The target was UPF0045 protein MJ1052 from Methanocaldococcus jannaschii.

Target sequence: MIFMRKVVAEVSIIPLGKGASVSKYVKKAIEVFKKYDLKVETNAMGTVLEGDLDEILKAFKEAHSTVLNDVDRVVSSLKIDERKDKENTIERKLKAIGEL

Starting minibinder sequence: NNGLSKEQRRAIRLMQMQNAAREQAQIAREDGVEGEELEEVLQIMYNMFKAHAELNGDPEDEKYTYEEIKAIFEEALAQ

A model of the two together, with the target as the first chain:
Amino acid sequence: MIFMRKVVAEVSIIPLGKGASVSKYVKKAIEVFKKYDLKVETNAMGTVLEGDLDEILKAFKEAHSTVLNDVDRVVSSLKIDERKDKENTIERKLKAIGEL
Amino acid sequence: NNGLSKEQRRAIRLMQMQNAAREQAQIAREDGVEGEELEEVLQIMYNMFKAHAELNGDPEDEKYTYEEIKAIFEEALAQ
């Protein structure tokens, strides 16, 4: 099998609307991400995913939809960092930030 | 992140919060949220941080106060 190139993505799933229980929905979104073959790491305001792009996109859509089932509005963002010249890992990105 | 100093971890968290605050401030501007409704947006930001801090398990995250997070959000709104 050919090694699949990994992508790093920053994801936020923000529940909006009357009566939203933010903590509950953060946990639901993370449970969805963990169903996929992805490395999952929380940051201060969202989640960083590392893995295959197709898996990331599927996990993102499911997490957004799962939260939307229970609240009036979800605003979500996905920022994809894909490169061909080096291995893309969460650890590499965090180490680079820390050197600033 | 066990390889980073306490100061480096706080700097990374601050950058992450500032980025999220800019995104939330933009959503608030697009929605025309003003005055008292901005406090509701701030409460969402605070609750998001607290939920993630619980999951992260880093003692430094527990040291952020409501007022510090509020200041980050207000700075983003001014930009």

All structures and binding outcomes here were predicted from models of the target–binder complex, not measured.

The first mutant, E23L+I27F, ranked worse than the starting design, which remained the parent. In the binder's helix 1, E23 had grazed target S12 and S77, and I27 had rested on target V75. The mutant could not be placed reliably, so there were no new contacts to show whether the lost carboxylate or the bulkier ring was responsible.

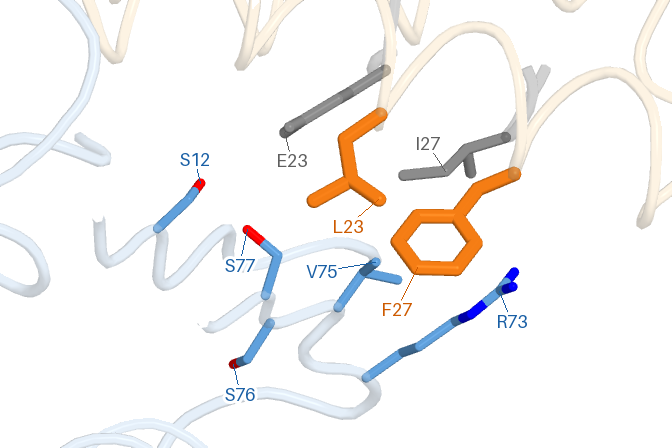
E23L+I27F near target S12, R73, V75 and S77, with old side chains in gray, new ones in orange and target residues in blue. The close-ups each come from a single predicted structure, whose polar contacts are dashed; the text follows the consensus of the predictions, so the two can differ.

I44T+F49Y, both in helix 2, was predicted to boost binding greatly and became the parent. Binder I44 had brushed target I14, P15 and L16, and the smaller, more polar T44 brushed I14, P15 and V22. Binder Y49 touched target A44 and M45 more lightly than F49 had. Elsewhere, binder L55 gained target K27, while some packing against target M45 and T42 disappeared. These contacts did not explain so large a gain.

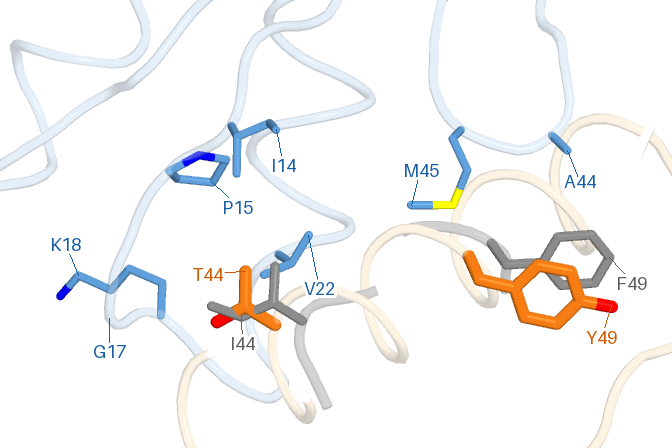
I44T+F49Y with target I14, P15, V22, A44 and M45.

By the model, I12L+N56D was far less likely to bind and was dropped. Binder I12 had lain against target I97, and binder N56 had hydrogen-bonded to target T42 and the backbone of N43. No trustworthy pose emerged for the mutant. Leucine was a conservative replacement, so the cost of partly burying a charged aspartate seemed the likelier cause, though the pair left this unresolved.

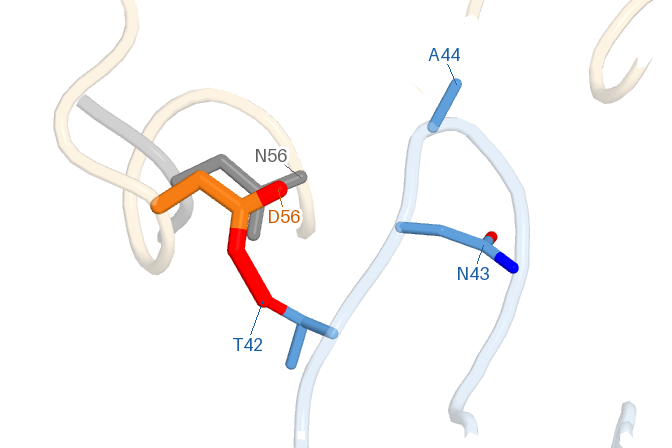
N56D beside target T42, N43 and A44.

M17L+N56M ranked about level with the parent and was not kept. Binder L17 still met target M45, while M56 exchanged the asparagine's hydrogen bonds for packing against target T42, N43 and A44. Binder E40 also gained a salt bridge to target K18, as contacts with target I14, V22 and K27 were lost. The hydrogen bonds at binder position 56 appeared replaceable, perhaps because a flexible nonpolar chain could cover the same patch.

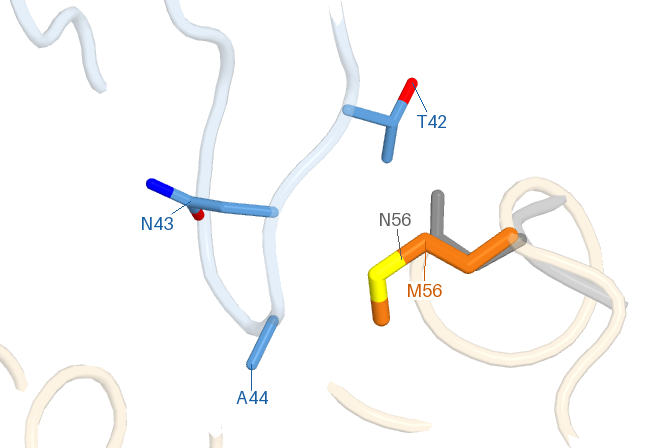
N56M with target T42, N43 and A44.

Q16F+N56T was predicted to diminish binding, so the parent stood. Binder Q16, in helix 1, had contacted target N43 and A44 and hydrogen-bonded to the A44 backbone. F16 could not make that bond and lay against target E10, N43 and V48. Binder T56 still touched target T42 but formed no hydrogen bonds. Threonine may have been too short to compensate through packing, although its effect was not isolated.

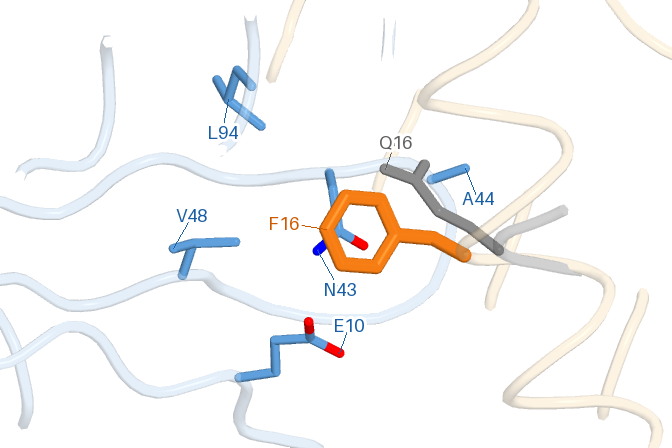
Q16F among target E10, N43, A44 and V48.

The mutant N47E+N56A ranked worse and was set aside. Binder E47 touched target V22 just as N47 had, whereas A56 kept contact with target T42 but lost the hydrogen bonds. Binder M17, A20 and H52 also came away from target M45. A plausible reading was that alanine offered too little surface to steady the binder against this target loop.

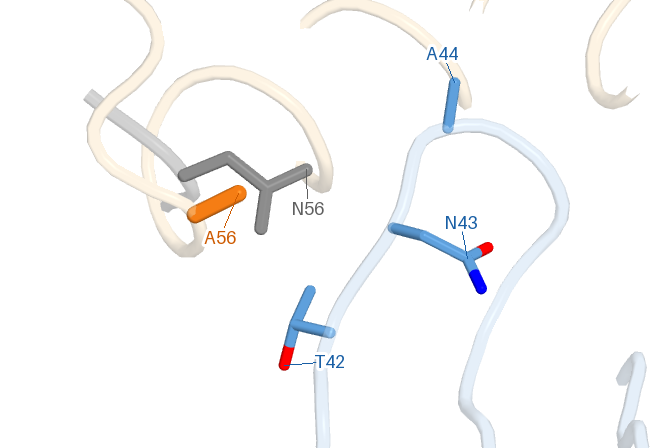
N56A next to target T42, N43 and A44.

With L55Y+N56Y, the model judged binding less likely, and neither mutation was retained. Binder L55 had touched only target K27; Y55 also reached target I30 and T42 and hydrogen-bonded to E31. Binder Y56 lay on target T42 and N43 without the former hydrogen bonds. Meanwhile binder R13 and Q16 lost their packing with target A44, suggesting that the adjacent rings were accommodated at the expense of helix 1.

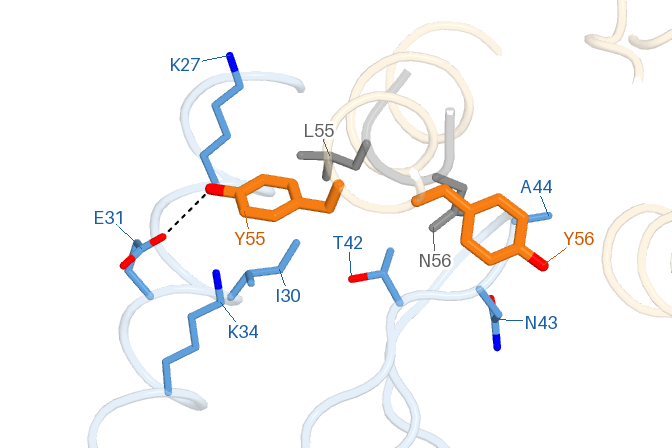
L55Y+N56Y with target K27, I30, E31, T42 and N43.

L4F+N47L ranked far worse and was discarded. Binder L4, in the N-terminal loop, had contacted target I97, and binder N47 had contacted target V22. The model found no dependable arrangement for the mutant complex, so contacts could not explain the drop or assign it to either mutation.

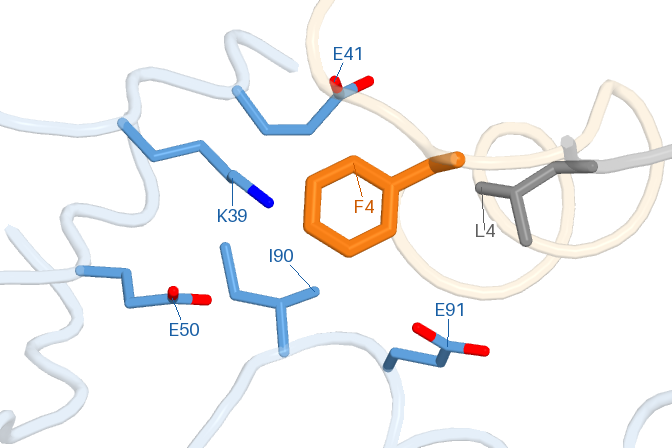
L4F, with the parent overlaid on the mutant's pose, near target K39, E41, E50, I90 and E91.

For E23N+D31Y, the prediction was diminished binding, leaving the parent in place. Binder E23 had lightly touched target S12 and S77, and D31 had formed a salt bridge with target R73. Neither replacement held a stable contact, and binder I27 lost target V75. Binder E37 paired with target R73 instead, but this apparently did not make up for the loosening of helix 1.

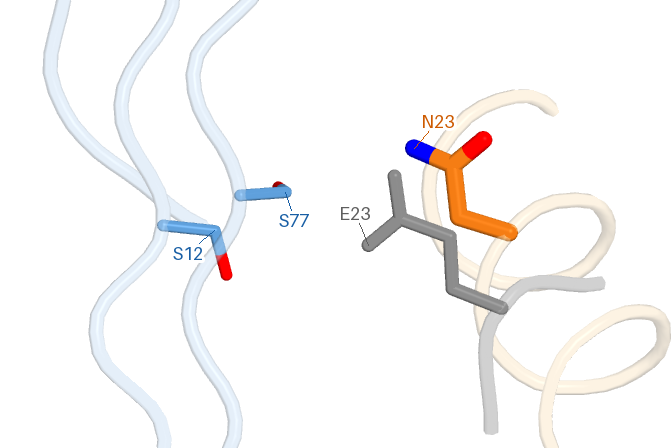
E23N near target S12 and S77.

Q24F+N47E was far more likely to bind, by the model, and became the parent. Binder Q24 had touched target I14, while F24 spanned both I14 and M45, and binder I27 gained target L16. Binder E47 preserved the contact with target V22. An aromatic ring joining two hydrophobic target side chains was a reasonable explanation, but Q24F was not tested alone and could not take sole credit.

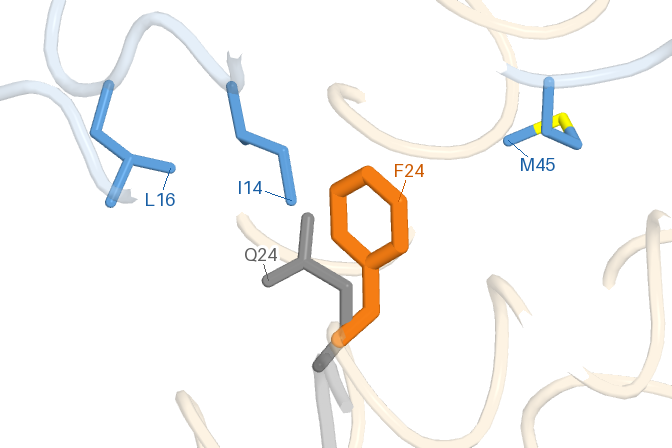
Q24F with target I14, L16 and M45.

V33R+H52Y ranked slightly better, and both mutations were carried forward. Binder V33, in the loop after helix 1, had made no lasting contact; R33 sat near target R73, a normally unfavorable meeting of positive charges. Binder Y52 lost the histidine's hydrogen bond to the target G46 backbone, kept its packing with target V26, A44, M45 and G46, and added T42. Binder I27 and M48 both gained target I14. The extra packing may have narrowly outweighed the costs.

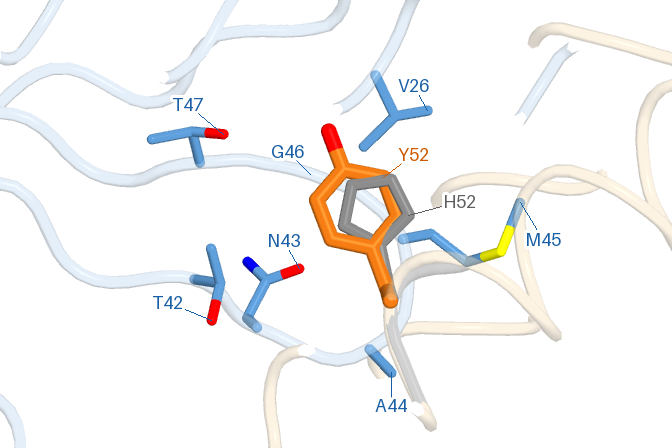
H52Y among target V26, T42, A44, M45 and G46.

L4R+M17L left predicted binding about the same and was not adopted. Binder L4 had rested on target G98 in this parent, whereas R4 contacted target L94 and hydrogen-bonded to its backbone. Binder L17 kept target M45 and added A44, which binder R13 lost. Leucine again seemed an adequate hydrophobic substitute for methionine here.

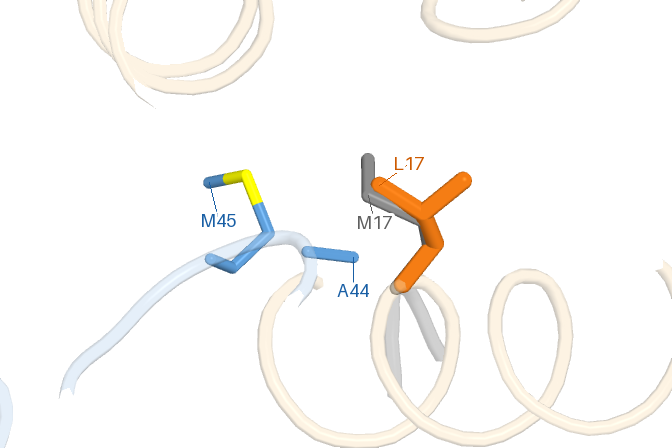
M17L beside target A44 and M45.

The model found I12H+A51Q about as likely to bind as the parent, which was retained. Binder H12 took over the isoleucine's contact with target I97. Binder Q51 touched target S23 and V26, as alanine had, and added a hydrogen bond to the S23 backbone. That bond brought no evident benefit in this pair, possibly because it only replaced bonds to water.

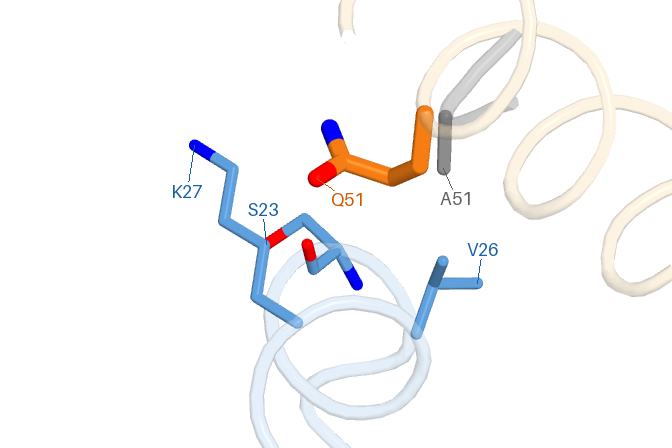
A51Q with target S23, V26 and K27.

A11Q+Y52R was predicted to diminish binding and went no further. Binder position 11 had no persistent target contact before or after. Binder R52 kept target T42 and G46 but lost the tyrosine's contacts with V26, A44 and M45, and binder M17 and A20 also lost target M45. The contacts pointed toward Y52R, since a flexible, charged chain would probably fit this largely nonpolar site less well than a ring.

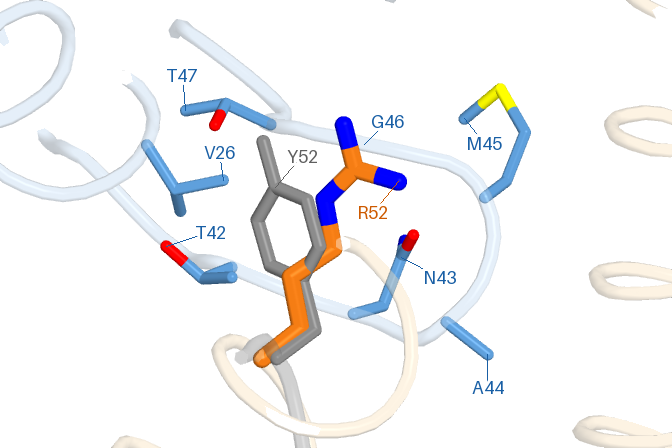
Y52R among target V26, T42, A44, M45 and G46.

The ranking hardly moved with Q16W+Y49F, and the parent stayed. Binder W16 gave up the hydrogen bond to target A44 and lay against target E10, N43 and V48, as F16 had. This cast more suspicion on N56T in the earlier Q16F mutant. Binder Y49 had packed against target M45, while the restored F49 only skimmed A44 and M45. The tyrosine hydroxyl therefore seemed dispensable, unless the tryptophan masked its loss.

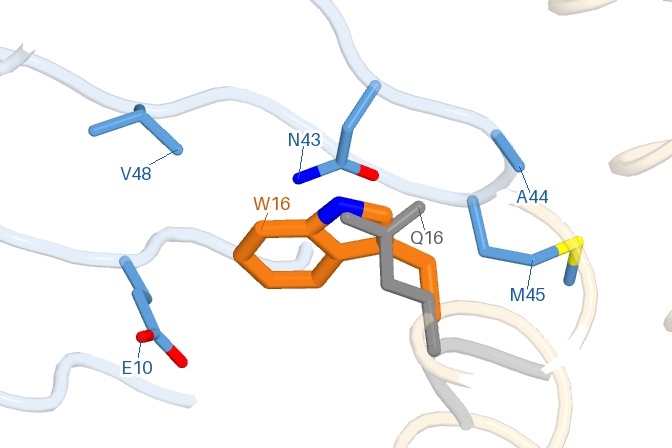
Q16W near target E10, N43, A44 and V48.

I12L+Q16Y neither boosted nor diminished predicted binding appreciably and was not kept. Binder I12 had sat against target I97, but L12 made only glancing contact with L94 and I97. Binder Y16 retained target N43 and lost A44, including the backbone hydrogen bond. Tolerance of I12L here supported N56D as the cause of the earlier large drop, although the parent had since changed.

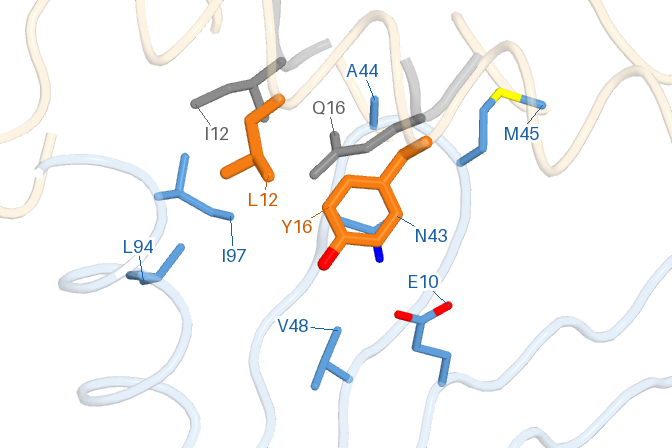
I12L+Q16Y with target E10, N43, A44, L94 and I97.

R13Q+N56I ranked alongside the parent without replacing it. Binder Q13 kept the arginine's contact with target A44, suggesting that the positive charge was unnecessary. Binder I56 traded hydrogen bonds to target T42 and N43 for packing against the same residues. Like methionine, isoleucine may have supplied enough nonpolar surface to balance the exchange.

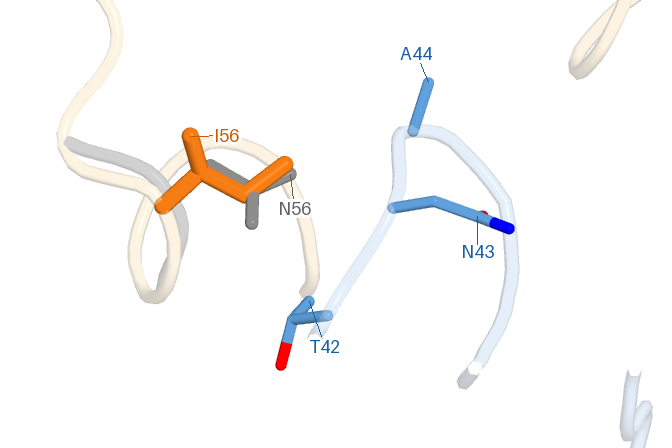
N56I beside target T42, N43 and A44.

With Q16N+Y52H, the modeled likelihood of binding was essentially unchanged, and so the parent was kept. The shorter binder N16 still touched target N43 and A44 but lacked the backbone hydrogen bond. Binder H52 regained its bond to the target G46 backbone and lost T42, while some packing against target I14 and L16 disappeared. Histidine and tyrosine appeared nearly interchangeable, consistent with the small size of the gain from V33R+H52Y.

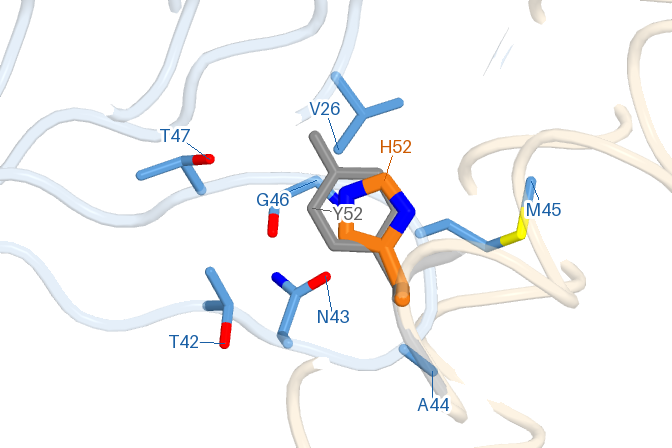
Y52H among target V26, T42, A44, M45 and G46.

The best design overall carried Q24F+V33R+I44T+N47E+F49Y+H52Y. It ranked far better than the start, and its interface was predicted with confidence.

Final sequence: NNGLSKEQRRAIRLMQMQNAAREFAQIAREDGREGEELEEVLQTMYEMYKAYAELNGDPEDEKYTYEEIKAIFEEALAQ

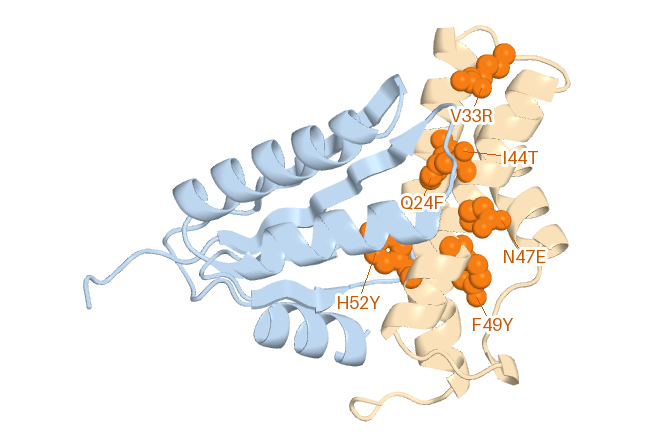
The whole final complex, with the target in pale blue, the binder in pale orange and side chains that differ from the start as orange spheres.

The predictions favored a binder whose two contacting helices covered the target's N43–G46 loop and the hydrophobic surface around I14. Because mutations came in pairs, individual preferences remained inferences. On binder helix 1, the favored residues were an aromatic F24 across target I14 and M45, methionine or leucine at 17 against target M45, and an aliphatic I27 against target I14, L16 and V75. The best design also kept binder A20 on target M45, binder E23 hydrogen-bonded to target S12 and S77, and binder D31 paired with target R73.

On binder helix 2, the predictions favored tyrosine or histidine at 52, between target V26 and the loop, and either a hydrogen-bonding asparagine or a medium-sized nonpolar residue at 56. Binder T44, E47 and Y49 arrived with large predicted gains, but their separate roles were unclear. Binder positions 12, 13, 16 and 51 accepted substitutions without improvement. The changes to avoid, by the model, were arginine at binder position 52, a charged, small or aromatic residue at 56, replacement of E23 together with I27 or D31, and the combination L4F+N47L.